Mutating a minibinder against a SWIM-type domain

The starting design was a 68-residue helical minibinder that sat with two helices against its target, a SWIM-type domain-containing protein from the TACK group. All the structures and effects described here came from computation, and none was measured in an experiment.

Target: MYYDESVLKSFKLKFKFKGKSWINRCIERLSDIIETDHPNVWFVKGRIEFGDYNPFYKVVFFSDFKCYFCTCYSMDKRYYLVRMRDICTHIGSVILWRMLRGELFEKYRSM

Starting binder: MEKASKEEVKDAFLDVLPIFIRVYRRNKGRMSDEIKEKLVDSLARFLKDVGVFDDEEDAKKVLRGIFF

A model of the two together, with the target as the first chain:
């Protein structure tokens, strides 16, 4: 295991309503995350094998509302609300990335 | 690629902002005025911080037109 096991267990508990494939894709996406100058903005490289059709996705955390948004939610307007309720692996990977850096465990308690 | 520019942060926020607004408007079809005021205040600060508006009060005027 390349990452802290206790953090991975916490992440799996947080997203226990997700399947193992979803969890594993979040772990695999960790190497795709690109930091920016803003602490609440990330880029995530697309992976064709995960069904991505854009080279990059943008994830933004709105701290006052404690919620994340990803540009993948704008890819098909017919499913806009459904995708917003079904948290994507781009966002999941950013949450895991932040947990691994010690940034979220104490500050983020609910969606 | 190492990207850390302020322009790319602004563009990322501008790309997700319409998604954020649409979700709140549709999931909270009867948002209280209190929630709307908090939303306007928080987004106005963010819009100023990322450089979309120079004056937070100008951003609030626009956002009030959207939510009220």
């Amino acid at each position: 295991m390349y990452y802290d096991e206790s953090v991975l267990k916490s992440f799996k508990l947080k997203f226990k309503f997700k399947g193992k494939s979803w969890i594993n894709r979040c772990i695999e996406r960790l190497s795709d995350i690109i930091e920016t100058d803003h602490p609440n903005v990330w880029f995530v490289k697309g992976r064709i094998e995960f069904g991505d059709y854009n080279p990059f996705y943008k994830v933004v955390f709105f701290s006052d509302f404690k919620c994340y948004f990803c540009t993948c939610y704008s890819m098909d307007k017919r499913y806009y609300l459904v995708r917003m309720r079904d948290i994507c692996t781009h966002i999941g990977s950013v949450i895991l990335w932040r947990m691994l850096r010690g940034e979220l465990f104490e500050k983020y308690r609910s969606m | 690629m190492e990207k850390a520019s302020k322009e790319e942060v602004k563009d990322a926020f501008l790309d997700v902002l319409p998604i954020f607004i649409r979700v709140y408007r549709r999931n909270k079809g009867r948002m209280s005025d209190e929630i709307k005021e908090k939303l306007v205040d928080s987004l106005a600060r963010f819009l100023k911080d990322v450089g979309v508006f120079d004056d937070e009060e100008d951003a609030k005027k626009v956002l009030r037109g959207i939510f009220f």

Helix 1 of the binder laid F13, V16, I19, F20 and V23 across a hydrophobic patch formed by the target's V60, F62, F65 and F69, while its D15 made a salt bridge with target K58. Helix 2 covered the target's F62 and F65 with L39, L43 and F46, and held target D64 through S42 and R45.

1. The first variant combined K3I and V16I. Binder K3, in a loop, had grazed the target's I34, E35 and T36, while V16 had rested on target V60, F62 and F69. The pair was predicted to bind more weakly than the starting design and was dropped. It could not be placed reliably on the target. Isoleucine may have crowded the snug site at position 16, or losing a positive charge near target E35 may have hurt.

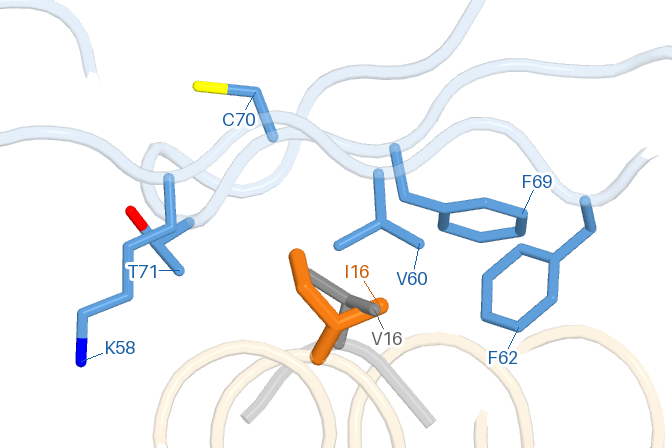
V16I beside target K58, V60, F62 and F69, with the old side chain in gray, the new one in orange and the target's residues in blue. The close-ups each come from a single predicted structure, whose polar contacts are dashed; only those that persist from model to model count as bonds in the text.

2. V9L lengthened a helix 1 side chain that had nestled against the target's T36, H38 and V41. The mutation was predicted to be deleterious, so the starting design stayed the running best. No dependable binding mode emerged, which suggested that the extra reach of leucine was poorly accommodated in this version of the binder.

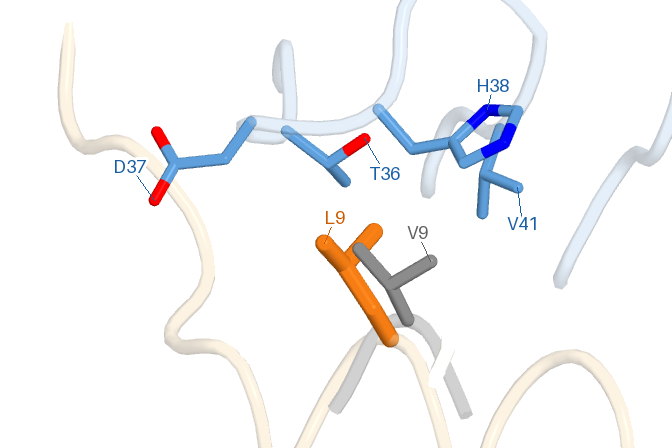
V9L with target T36, D37, H38 and V41.

3. V23F put an aromatic ring in helix 1 where valine had touched the target's F69 and M84. It was predicted to be about neutral and was not kept. The phenylalanine met the same two target residues, so the added bulk apparently found nothing new to hold.

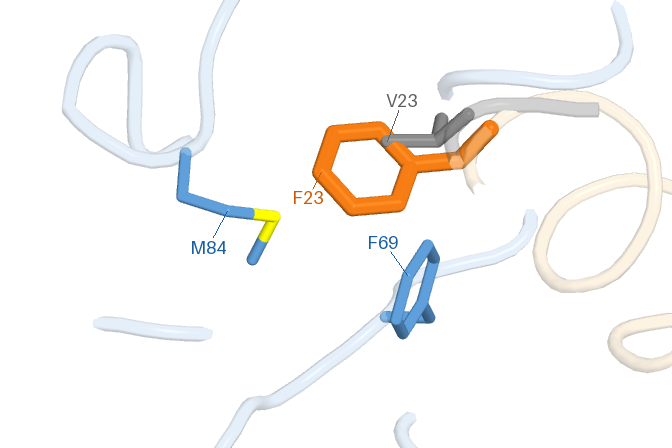
V23F with target F69 and M84.

4. V52A trimmed a loop residue of the binder that had made no consistent contact with the target. This variant was predicted to bind more tightly and became the running best. The alanine also stayed clear of the target, so the contacts did not explain the gain. An indirect effect on the binder's own packing was possible.

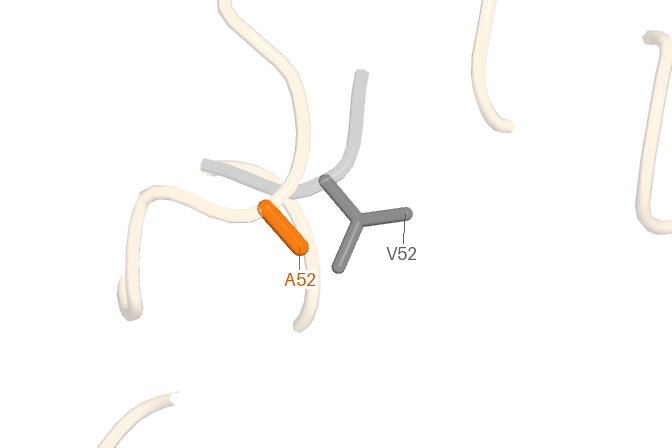
V52A, with no target residue close enough to be drawn.

5. Y24E and R45I were made together on the V52A design. Binder Y24 had brushed the target's F65, and R45 had formed a salt bridge with target D64. The prediction was for much weaker binding, and both were discarded. The complex could not be modelled with confidence. Isoleucine cannot pair with an aspartate, and glutamate is a poor neighbor for a phenyl ring, so either mutation could have been responsible.

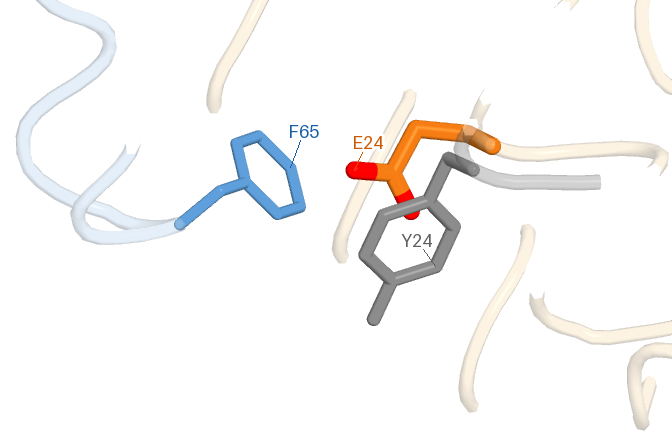
Y24E with target F65.

6. V9L was tried again, now in the presence of V52A, with the valine still lying against the target's T36, H38 and V41. It was predicted to be strongly deleterious and was set aside. Again there was no trustworthy placement, so the change at position 52 had apparently not helped the binder accommodate leucine here.

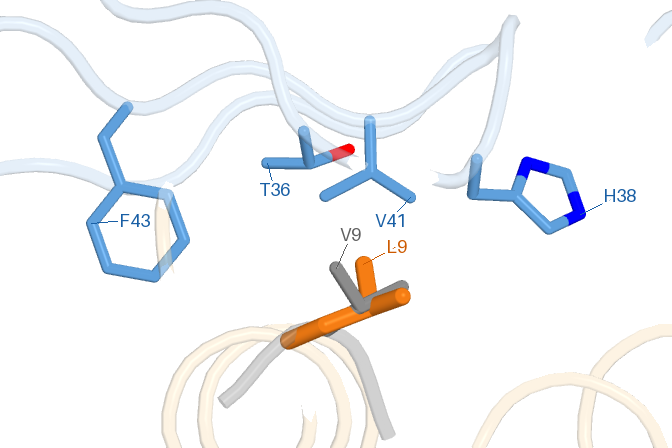
V9L with target T36, H38, V41 and F43.

7. D49Y replaced a helix 2 aspartate that had hydrogen-bonded to the target's H38. The variant was predicted to bind more weakly, leaving the running best unchanged. Its position on the target was uncertain. A carboxylate is a good partner for histidine, and the bulky, uncharged tyrosine probably could not reproduce that interaction.

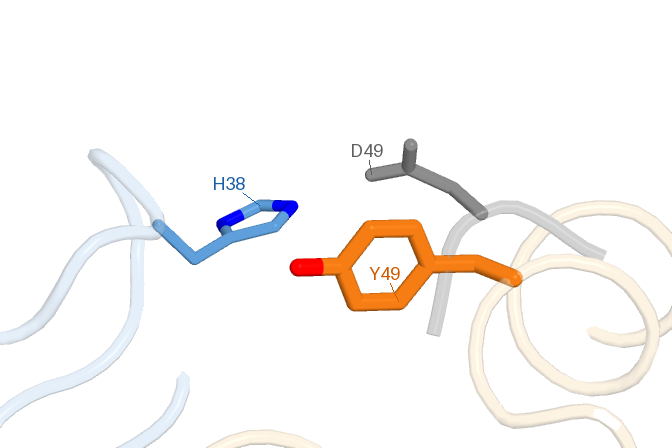
D49Y with target H38.

8. A12G removed a methyl group in helix 1 that had sat against the target's F43 and K58. The mutation was predicted to be beneficial and joined V52A in the running best. Glycine only skimmed those two residues, but binder V16 gained contact with target K58, I19 with T71, and F46 with V41. Meanwhile, binder V9 lost target H38, and D15 stopped packing against K58 while keeping the salt bridge. Glycine usually costs helix stability, but here the missing methyl may have let the helix settle into a better fit.

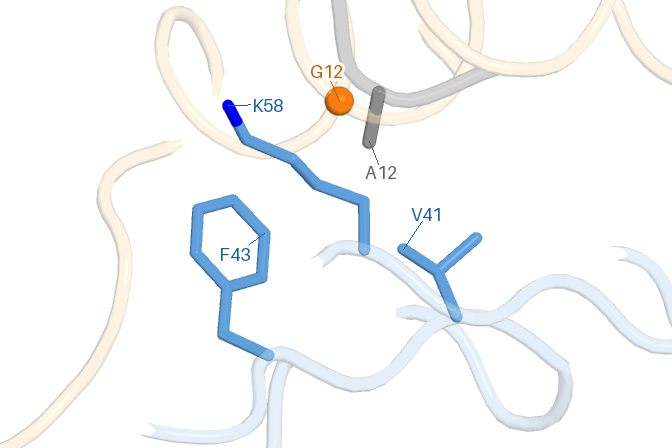
A12G with target V41, F43 and K58.

9. G12A was paired with D15A. Binder G12 had lain lightly against the target's F43 and K58, and D15 had been salt-bridged to that same lysine. Together they were predicted to bind more weakly, and neither was adopted. A12 pressed against F43 and K58 again, while A15 lost the salt bridge and only brushed target T71. Binder V9 regained target H38, but V16 lost K58 and I19 lost T71. This partial reversal of the previous rearrangement fitted the idea that the methyl altered the seating of the helix, although the lost charge pair could also have explained the result.

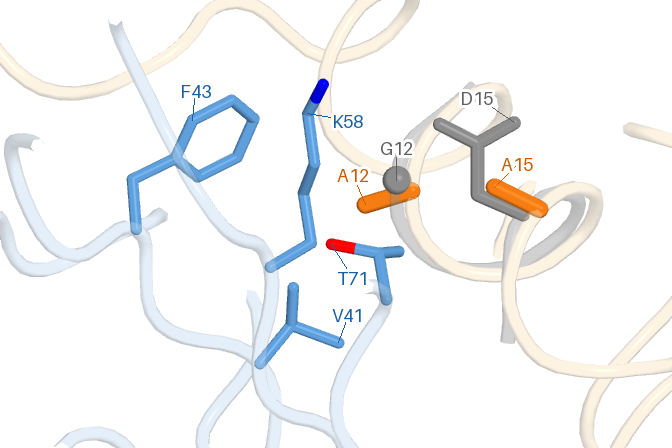
G12A and D15A with target V41, F43, K58 and T71.

10. K3R and K38Y changed two binder lysines. K3 had been in slight contact with the target's E35, and K38, in helix 2, had leaned on target F65. The combination was predicted to be strongly deleterious and was rejected. No convincing complex was obtained. K3R conserved the charge, whereas K38Y put a rigid, neutral ring near the acidic target D64. That made K38Y the likelier cause, though it was not tested alone.

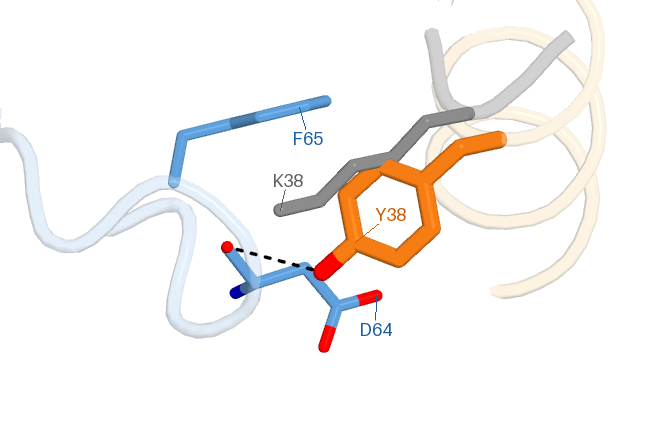
K38Y with target D64 and F65.

11. V23F returned on the design carrying A12G and V52A, in which the valine touched the target's F69. This time it was predicted to bind much more weakly, and valine stayed. The variant had no well-defined binding mode. Since the same mutation had been neutral earlier, the reseated helix may have left less room for a ring.

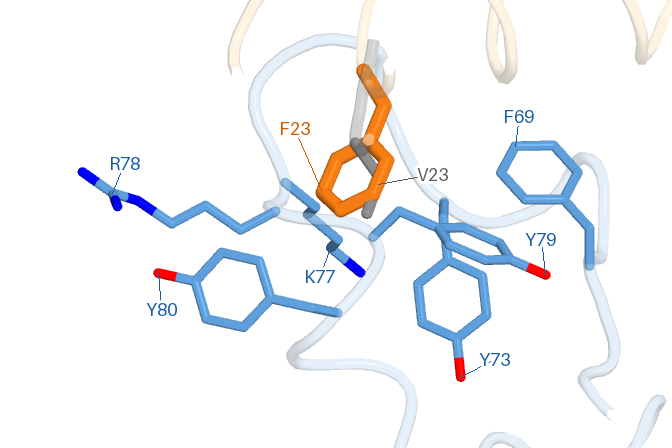
V23F with target F69, Y73, R78, Y79 and Y80.

12. K3R was next combined with D49E. Binder K3 had just reached the target's E35, and D49 by now made only glancing contact with target H38. The variant was predicted to bind more tightly, and both mutations entered the running best. R3 lightly touched target I34 and E35, and E49 formed a hydrogen bond to H38. The extra methylene of glutamate plausibly brought the carboxylate back within reach of the histidine, while arginine suited an acidic loop. Their separate contributions were not resolved.

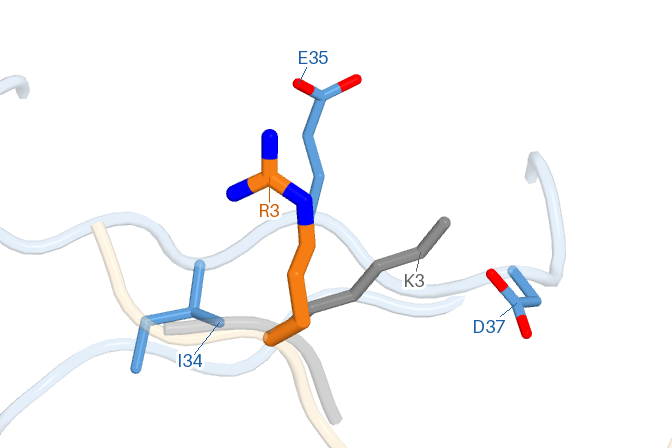
K3R with target I34, E35 and D37.

13. V9L was combined with I35M. Binder V9 had been touching the target's T36 and V41, while I35, in helix 2, had no lasting contact with the target. The pair was predicted to be beneficial and was carried forward. L9 reached target T36, D37, H38 and V41, and M35 settled against target F65, a good partner for its flexible, sulfur-containing side chain. Binder V23 also gained target L81 and E49 added packing against H38, while I19 lost Y73. Leucine had been predicted to weaken binding twice before, so the intervening mutations may have made room for it, or I35M may have offset its cost.

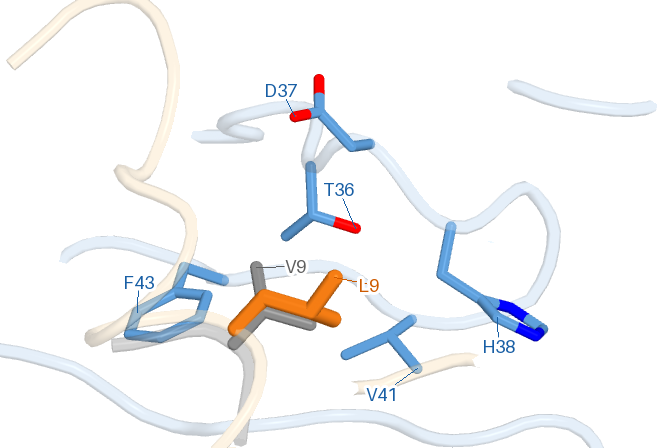
V9L with target T36, D37, H38, V41 and F43.

14. G12A was tested with K38R. Binder G12 had skimmed the target's F43 and K58, while K38 had lain against target D64 and F65 and hydrogen-bonded to the D64 backbone. Much weaker binding was predicted, so the running best stood. The variant could not be positioned with any certainty. The restored methyl may have disturbed helix 1, or the broader guanidinium group may have fitted poorly where lysine had bonded. Each position had now been changed in two deleterious pairs, without either being singled out as the cause.

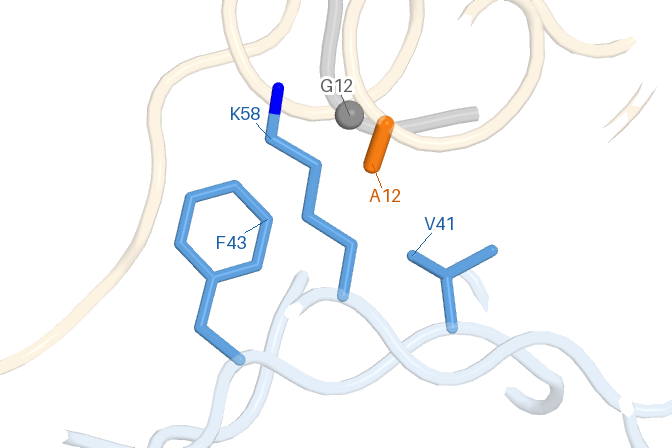
G12A with target V41, F43 and K58.

15. L39F and V50I enlarged two hydrophobic residues in helix 2. L39 had rested on the target's F65, and V50 on target H38. The pair was predicted to be strongly deleterious and was not retained. With no reliable structure of the complex, crowding at one or both sites was only a plausible guess.

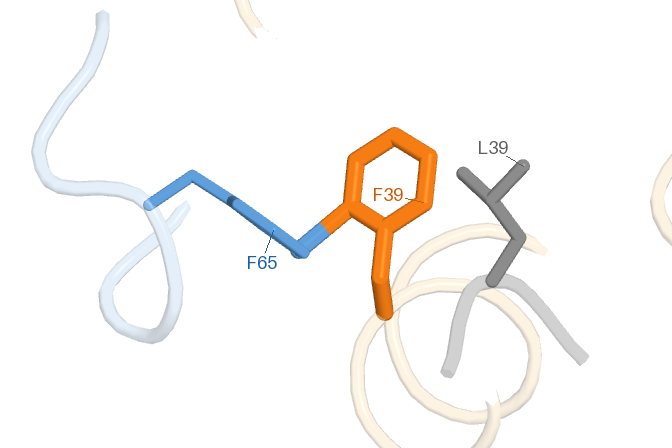
L39F with target F65.

16. I19T put a smaller, polar side chain in helix 1 where isoleucine had lain against the target's F69. It was predicted to bind much more weakly and was dropped. No credible arrangement on the target was found. Threonine probably covered less of the aromatic ring and brought a hydroxyl group into a greasy contact.

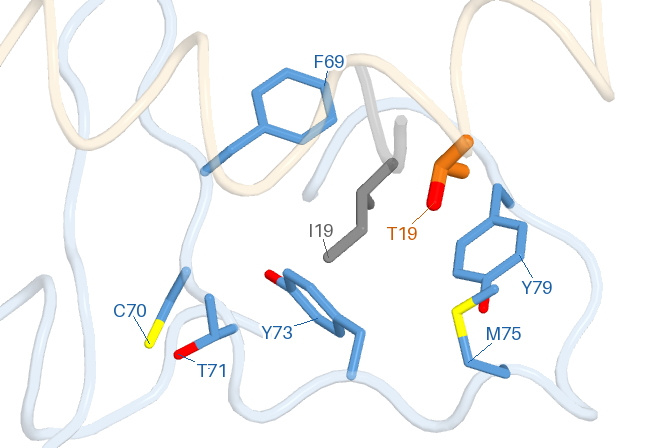
I19T, laid onto the earlier design's pose, with target F69, T71, Y73, M75 and Y79.

The best design overall was variant 13, carrying K3R, V9L, A12G, I35M, D49E and V52A. It was predicted to bind much more tightly than the starting design, and its interface was modelled with confidence. In that model, binder R3 formed salt bridges with the target's E35 and D37 and a hydrogen bond to the T36 backbone.

Final binder: MERASKEELKDGFLDVLPIFIRVYRRNKGRMSDEMKEKLVDSLARFLKEVGAFDDEEDAKKVLRGIFF

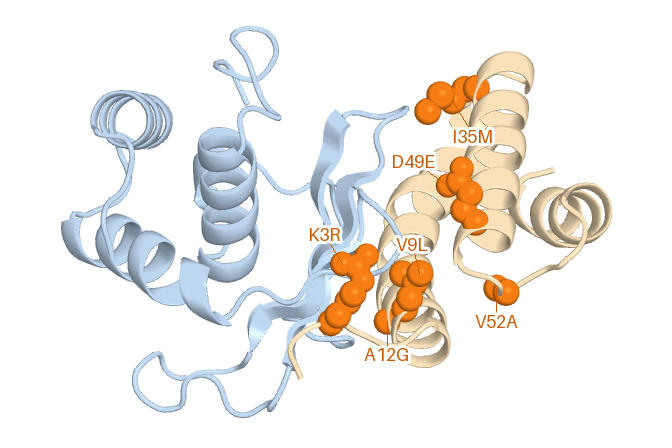
The whole final complex, with the target in pale blue, the binder in pale orange and the side chains that differ from the start as orange spheres.

For this target, the predictions favored close hydrophobic coverage of V60, F62, F65 and F69. The binder supplied it with aromatic rings at F13, F20 and F46 and aliphatic side chains at V16, I19, V23, L39 and L43, joined by M35. Around that core, the favored design offered target D64 a lysine, serine and arginine at binder positions 38, 42 and 45. It also matched target K58 with D15, H38 with E49, and the acidic E35 and D37 with R3. Glycine at binder position 12 and alanine at 52 were each favored on their own, whereas leucine at 9 was favored only in the later background, together with M35.

The predictions argued against threonine at binder position 19, phenylalanine at 23 and tyrosine at 49. With less certainty, because the mutations came in pairs, they also discouraged added bulk at 16, 39 and 50, glutamate at 24, and replacing D15, K38 or R45.